# Side-chain replacements in an antibody Fv against CtsR

The target was the transcriptional regulator CtsR from Abyssicoccus albus: MHNMSDIIEEYIKELFRQADQDEVEIKRAQIAEKFDCVPSQLNYVIKTRFTNEHGYTIESKRGGGGYIRITRVETSDQDAFLARIRSLIGDGISFNHSVRILDGLEENELITNREKRLMASAIQREVIPVDMELRDMIRANMMHQFIDIIQFYD

The starting Fv, numbered sequentially along each chain, was: VH: QVHLQQSGAELLRPGTSVKMSCKASGYTFKYSNFGWTKQRPGHGLEWIGDIHPGYGFTNYNEKFKGKATLTADKSSSTAYMQFSSLTSEDSAIYYCARERDDDPYVDDDEYWGQGTSVTVSS VL: DIILTQDELSNPVTSGESVSISCRSSKSLVYRGSINLLNWFLQRPGQSPQLLIYLGSKRASGVSDRFSGSGSGTDFTLEISRVKAEDVGVYYCQQILSTPYTFGGGTKLEIK

Structure prediction before any mutation:
């Protein structure tokens, strides 16, 4: 027998399927009435099952009597783009190739010009004072960390 | 076609400075480093340093730190090198070059300017 | 700084012969096991240097297949087959492993 949290979770996911869109809005009272549950149980489901790590963002309006807006982060185009970027970085990358990637990130509004300049300054040849092979490997590691922050820190 | 046009010959007095130019055409200026090389008779080729024109990042041969100053102007696609406190040992031909892409897996060429002759009178 | 040593050629070369020019590095120039970070240039009389070979063995655009680069690690050779009058000049190797990007002392090629 499924617990009430599983049932509420599946209901919310079905609302996404039915709406065929990235956002649903839920009135707390309607869920409490429909499932004969207390508001705290809905809040528990939202906090544990619809998290940023699962690709959701939550907006609440005014107290427990209001509504909850759940937005699924649209991941298809951006995730595919960033996956391609990670493949281009690989396990070693030159400065010029890195700068071309940073320009592309700025064009796609994933970083600001200031962020681009900070990243470029940190990965330049003079800042990484080792022979080319190790320098290219260190630069790739730094670039992957930049991409991780961009993708998972909204 | 990639082309590098360097400024004309200079005749200078000791203790003065000189600023020479290298104008690039036929490629995207902001991604390729511009290198500078000194050639004195009997001394071969001596790499001075390079500049990344997109960000202005420079690297100098330690021998030329404080002597050479590299700059670039993206709007005119021109790289510059300034020498200070000239001596007779600075009399040489100075070449600019658009260095190959720093990615070893990219097929690319290196292009050199015609050279700028600098003569510092004794 | 990485030191590149080039030997002198003993005598002028007869037109049509082959010649080998050596370059030895004080440090291995290998990148990722197989790429050699070495360039070869020709400077003809009164001209600027011209890139002939990059990455140890790859010919630059428009360079004759009479020029070939070989070697690995610290020992490199530029081979010129069927030497012509237009090949006269000074040949320089250059390393691009680390700055300063040093050159060899040059090897002068003369034809009888």

All structures and outcomes here were computed rather than measured, with effects on binding inferred from the interfaces of predicted complexes.

Round 1. The light-chain replacement Tyr101Trp, in CDR-L3, left predicted affinity about the same as that of the starting design. Tyrosine had made a hydrogen bond to target Arg125, whereas the larger tryptophan rested against that residue. Elsewhere, heavy-chain Lys30 lost its salt bridge to target Asp103, and heavy-chain Tyr31 lost contact with target Arg100. Aromatic rings pack well against arginine, which may have offset these losses. The starting design remained the running best.

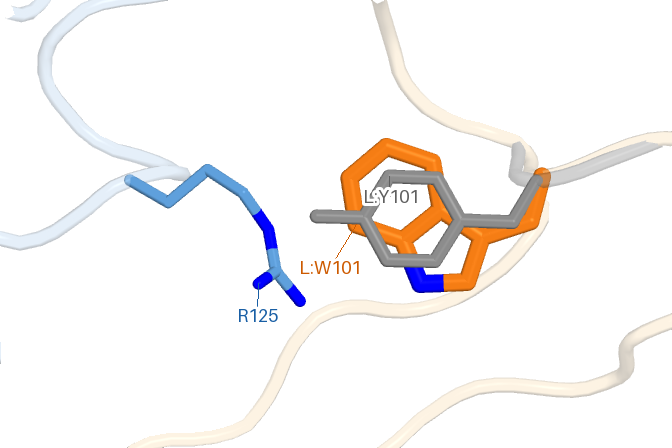
Light-chain Tyr101Trp beside target Arg125, with the old side chain in gray, the new one in orange and the target residue in blue. In every panel, a dashed line is a polar contact in that particular model; the text counts only contacts that most of the models share.

Round 2. Heavy-chain Asp101Thr, in CDR-H3, had a neutral predicted effect. A salt bridge to target Arg100 gave way to a hydrogen bond to target Asn96, while heavy-chain His52 lost its own bond to that asparagine. Heavy-chain Asp102 and light-chain Arg32 gained hydrogen bonds to the target backbone at Phe95 and Asp91, respectively. The charge pair thus appeared exchangeable for other polar contacts, and the replacement was not kept.

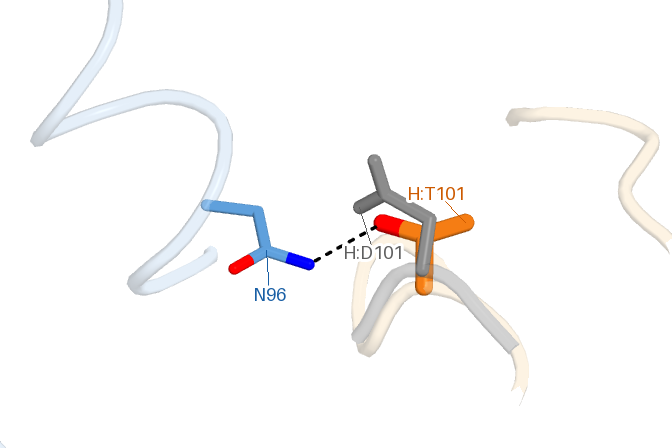
Heavy-chain Asp101Thr near target Asn96, with the old binder laid onto the new pose.

Round 3. With light-chain Leu37Asn, in CDR-L1, predicted affinity decreased sharply. Both side chains touched target Met132, although light-chain Leu97 lost its contact with target Asp131. The contacts alone hardly accounted for so large a drop. A likely reason was that the hydrophobic methionine suited a nonpolar neighbour, whereas an amide placed against it would give up water with little in return. Leucine was retained.

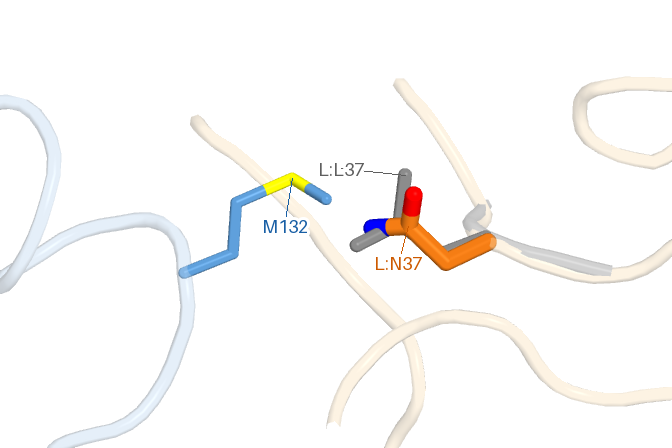
Light-chain Leu37Asn and target Met132, with the old binder overlaid on the new pose.

Round 4. Heavy-chain Tyr31Val, in CDR-H1, ranked level with the running best. Tyrosine had lain against target Val99 and Arg100, with a hydrogen bond to target Asp103 and another from its backbone to target Asn96. Valine only grazed that asparagine. Heavy-chain Lys30 and His52 also lost their polar links to target Asp103 and Asn96, while heavy-chain Asp101 gained contact with the latter. The contacts did not explain why these losses cost so little. The starting design stayed in place.

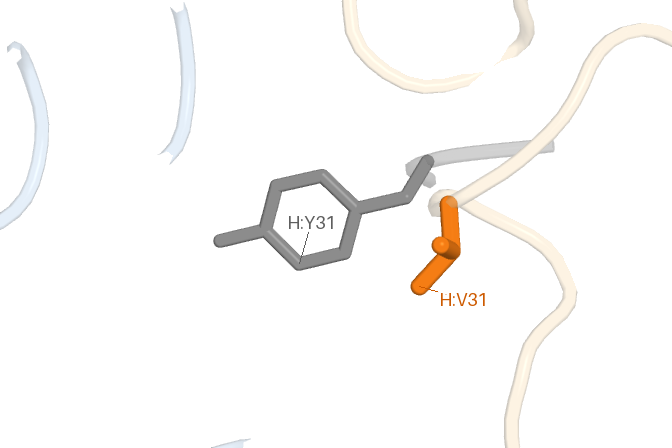
Heavy-chain Tyr31Val, with no target residue close enough to be drawn.

Round 5. Light-chain Leu97Val, in CDR-L3, was predicted to boost binding. Valine preserved the contact with target Asp131 and added a hydrogen bond between its own backbone and that of target Met132. Light-chain Tyr101 also settled against target Arg125. Since a valine side chain cannot form hydrogen bonds, the effect was probably indirect: its shorter, beta-branched shape may have let the loop sit closer to the target. This design became the running best.

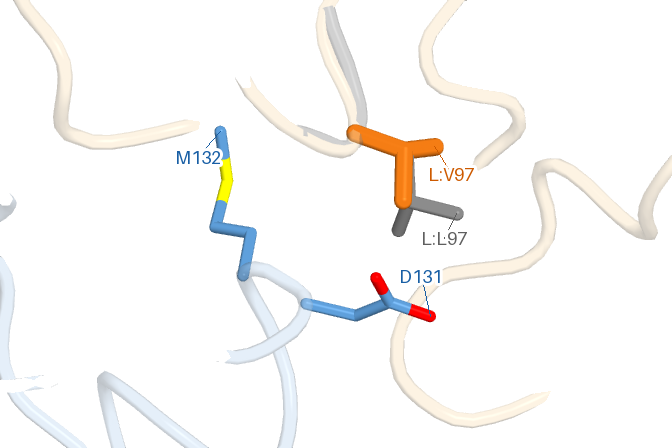
Light-chain Leu97Val alongside target Asp131 and Met132.

Round 6. The predicted effect of heavy-chain Phe57Val, in CDR-H2, was strongly negative. The phenyl ring had spanned target Phe95, Ala120, Ser121 and Gln124, but valine reached only the first and last. Other contacts shifted too: heavy-chain Tyr55 traded target Arg117 for Lys116 and Asp103, and heavy-chain Lys65 gained a salt bridge to target Glu126. These additions apparently could not make up for a broad ring covering this largely helical surface, so phenylalanine stayed.

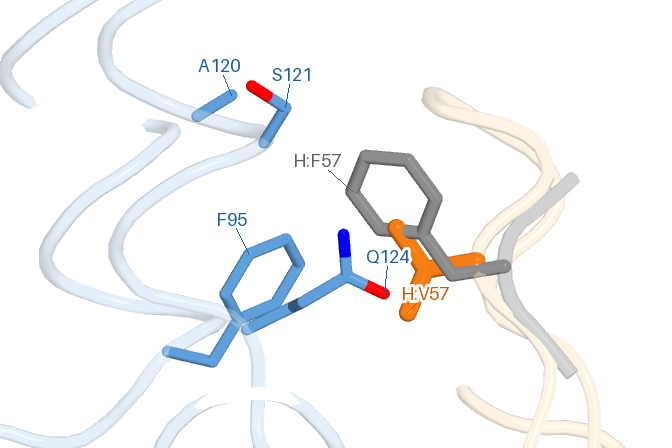
Heavy-chain Phe57Val among target Phe95, Ala120, Ser121 and Gln124.

Round 7. Heavy-chain Tyr55Val, in the same loop, ranked far worse than the running best. Tyrosine had touched target Val99, Arg117 and Ala120. Valine kept the first and picked up target Phe95, but lost the other two, and heavy-chain Asp103 lost contact with target Ser94. As in the previous round, hydrophobic character alone seemed insufficient without the reach and flat face of an aromatic ring. The replacement was discarded.

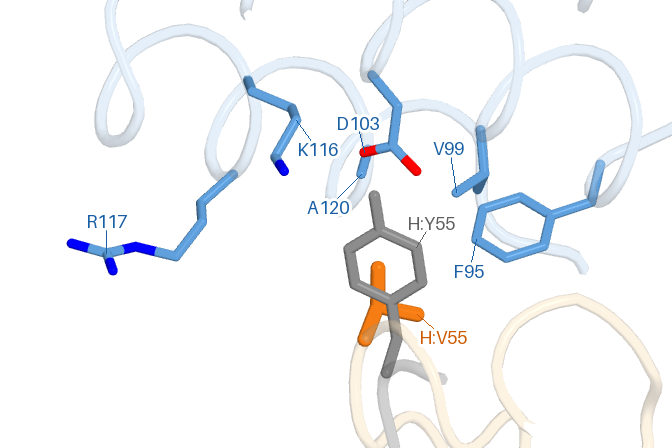
Heavy-chain Tyr55Val with target Phe95, Val99, Asp103, Lys116, Arg117 and Ala120.

Round 8. Predicted affinity held steady with heavy-chain Asp101Phe. In place of the salt bridge to target Arg100, the ring lay against both that arginine and target Asn96. Heavy-chain Asp102 gained a hydrogen bond to the backbone of target Phe95, while packing was lost at target Ser94 and Arg125. Together with round 2, this suggested that the position accepted acidic, small polar and aromatic side chains about equally. Aspartate was carried forward.

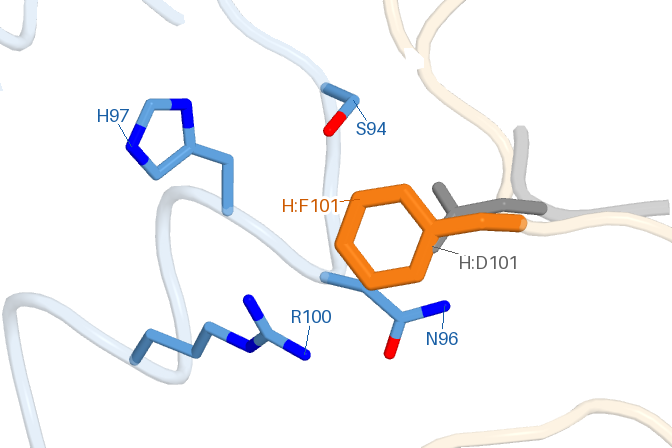
Heavy-chain Asp101Phe near target Ser94, Asn96, His97 and Arg100.

Round 9. Light-chain Tyr31Phe, in CDR-L1, was predicted to diminish binding. The ring still met target Met132 and Glu133, but both the hydrogen bond and the packing with target Asp136 disappeared. Light-chain Tyr101 also stopped resting against target Arg125. Because the replacement removed only a hydroxyl, a good donor to a carboxylate, the lost bond to the aspartate was the likeliest cause. The running best kept its tyrosine.

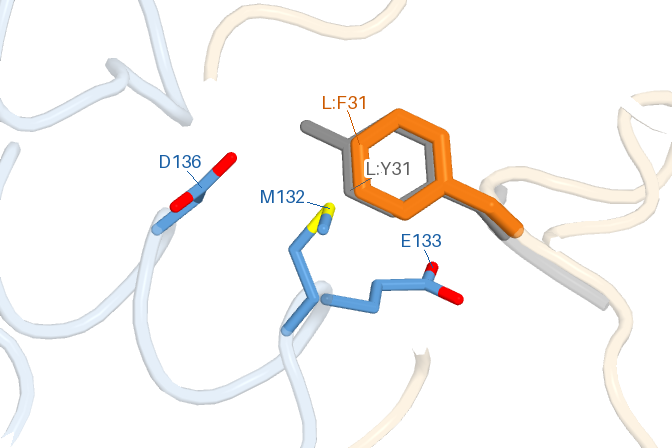
Light-chain Tyr31Phe beside target Met132, Glu133 and Asp136.

Round 10. Predicted affinity increased with light-chain Pro100Thr, in CDR-L3. Neither residue made a lasting contact with the target, and the gains appeared elsewhere. Neighbouring light-chain Thr99 formed a hydrogen bond from its backbone to target Arg125 and came against target Pro129, while heavy-chain Asn59 bonded to the backbone of target Glu126. Proline restricts backbone geometry, so its removal may have let the loop fit this stretch more closely. The replacement joined light-chain Leu97Val in the running best.

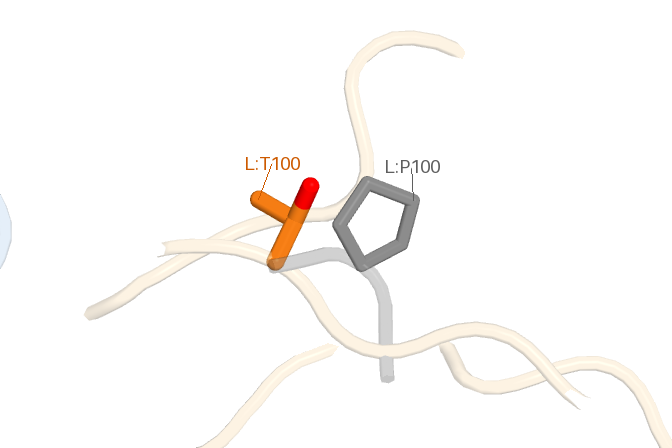
Light-chain Pro100Thr, with no target residue near enough to be shown.

Round 11. Heavy-chain Thr28Ile, in CDR-H1, made no appreciable difference to predicted binding. In the running best, threonine had both touched target Tyr44 and hydrogen-bonded to it. Isoleucine, which lacks a hydroxyl, bonded to the same residue through its backbone. That remaining link may explain why the side chain mattered little. Threonine was kept.

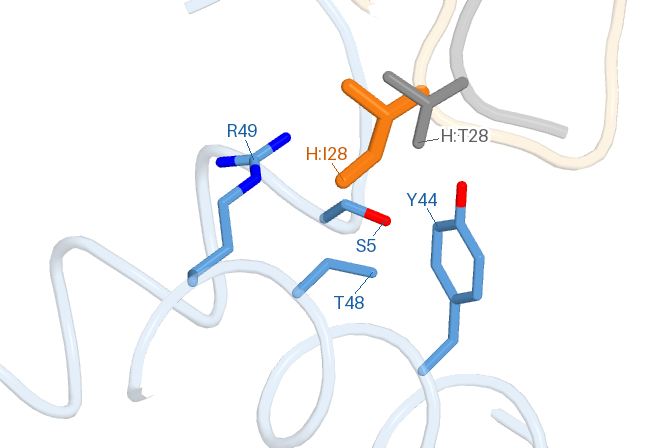
Heavy-chain Thr28Ile with target Ser5, Tyr44, Thr48 and Arg49.

Round 12. Heavy-chain Phe57Tyr ranked about equal to the running best. The ring held its contacts with target Phe95, Ala120, Ser121 and Gln124, and tyrosine added a hydrogen bond to the serine's backbone. Nearby, heavy-chain Tyr55 gained a bond to target Asp103 but left target Arg117. Set beside round 6, the result suggested that ring coverage mattered most, and that an extra hydrogen bond need not bring a net gain. The replacement was not adopted.

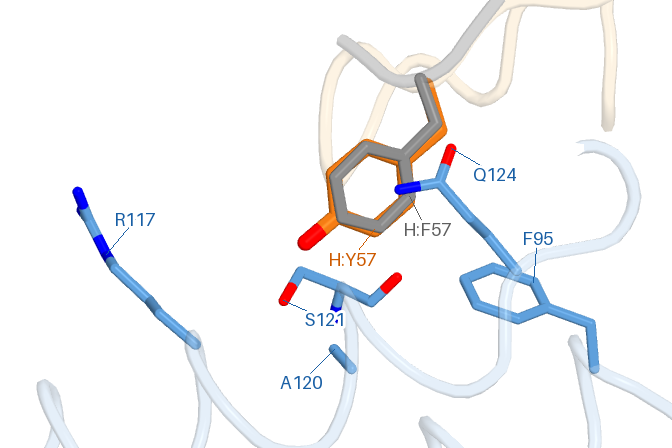
Heavy-chain Phe57Tyr among target Phe95, Arg117, Ala120, Ser121 and Gln124.

Round 13. For light-chain Tyr31Val, the predicted effect was negative. Valine touched only target Glu133, giving up the contacts with target Met132 and Asp136, including the hydrogen bond. Light-chain Arg32 switched its salt bridge from target Asp91 to Asp136, apparently without making good the loss. Both replacements tried here lacked the hydroxyl and both ranked worse, which supported a role for its bond to the aspartate. Tyrosine again stayed.

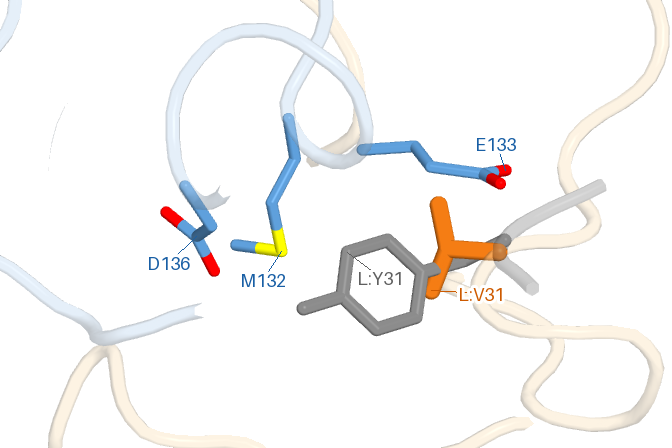
Light-chain Tyr31Val beside target Met132, Glu133 and Asp136.

Round 14. Light-chain Arg32Asn, in CDR-L1, left predicted affinity essentially unchanged. The salt bridge to target Asp91 and the packing against target Glu133 were lost, while the hydrogen bond from the binder's backbone to that glutamate survived. Salt bridges often barely repay the cost of stripping water from their charges, which may have applied here. The running best was unaltered.

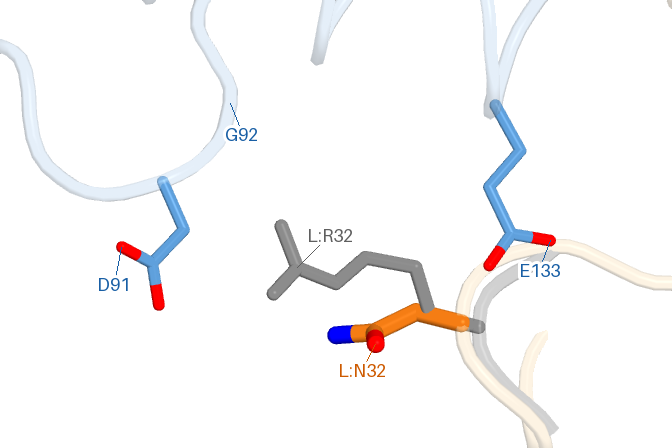
Light-chain Arg32Asn near target Asp91, Gly92 and Glu133.

The best design overall came from round 10 and carried light-chain Leu97Val and Pro100Thr. It ranked better than the start, and its interface was predicted with confidence. Its sequence was: VH: QVHLQQSGAELLRPGTSVKMSCKASGYTFKYSNFGWTKQRPGHGLEWIGDIHPGYGFTNYNEKFKGKATLTADKSSSTAYMQFSSLTSEDSAIYYCARERDDDPYVDDDEYWGQGTSVTVSS VL: DIILTQDELSNPVTSGESVSISCRSSKSLVYRGSINLLNWFLQRPGQSPQLLIYLGSKRASGVSDRFSGSGSGTDFTLEISRVKAEDVGVYYCQQIVSTTYTFGGGTKLEIK

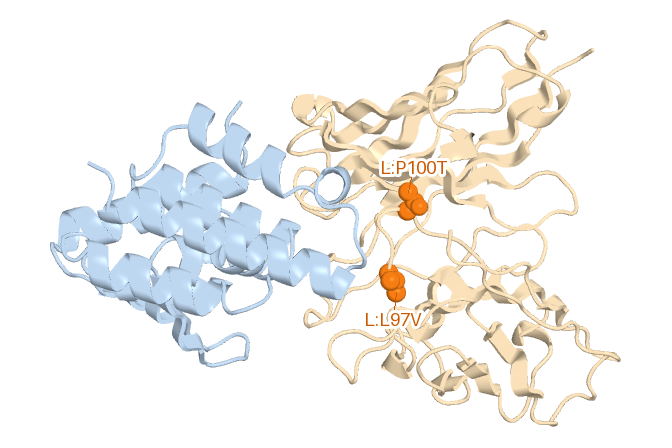
The final complex, with the target in pale blue, the binder in pale orange and the side chains that differ from the start as orange spheres.

Taken together, the predictions favored aromatic rings at heavy-chain positions 55 and 57, covering the target surface around Phe95, Val99 and Ala120. Tyrosine suited the first, and either phenylalanine or tyrosine the second. On the light chain, they favored nonpolar Leu37 against target Met132 and Tyr31 with its hydroxyl within reach of target Asp136. The gains came from valine at light-chain position 97 and threonine at 100, probably by improving the fit of CDR-L3 to the target between Arg125 and Met132.

Heavy-chain positions 28, 31 and 101 and light-chain positions 32 and 101 tolerated the replacements tried, even when salt bridges were lost. The predictions argued against shrinking either CDR-H2 ring to valine, placing a polar amide at light-chain position 37, or removing the hydroxyl of light-chain Tyr31.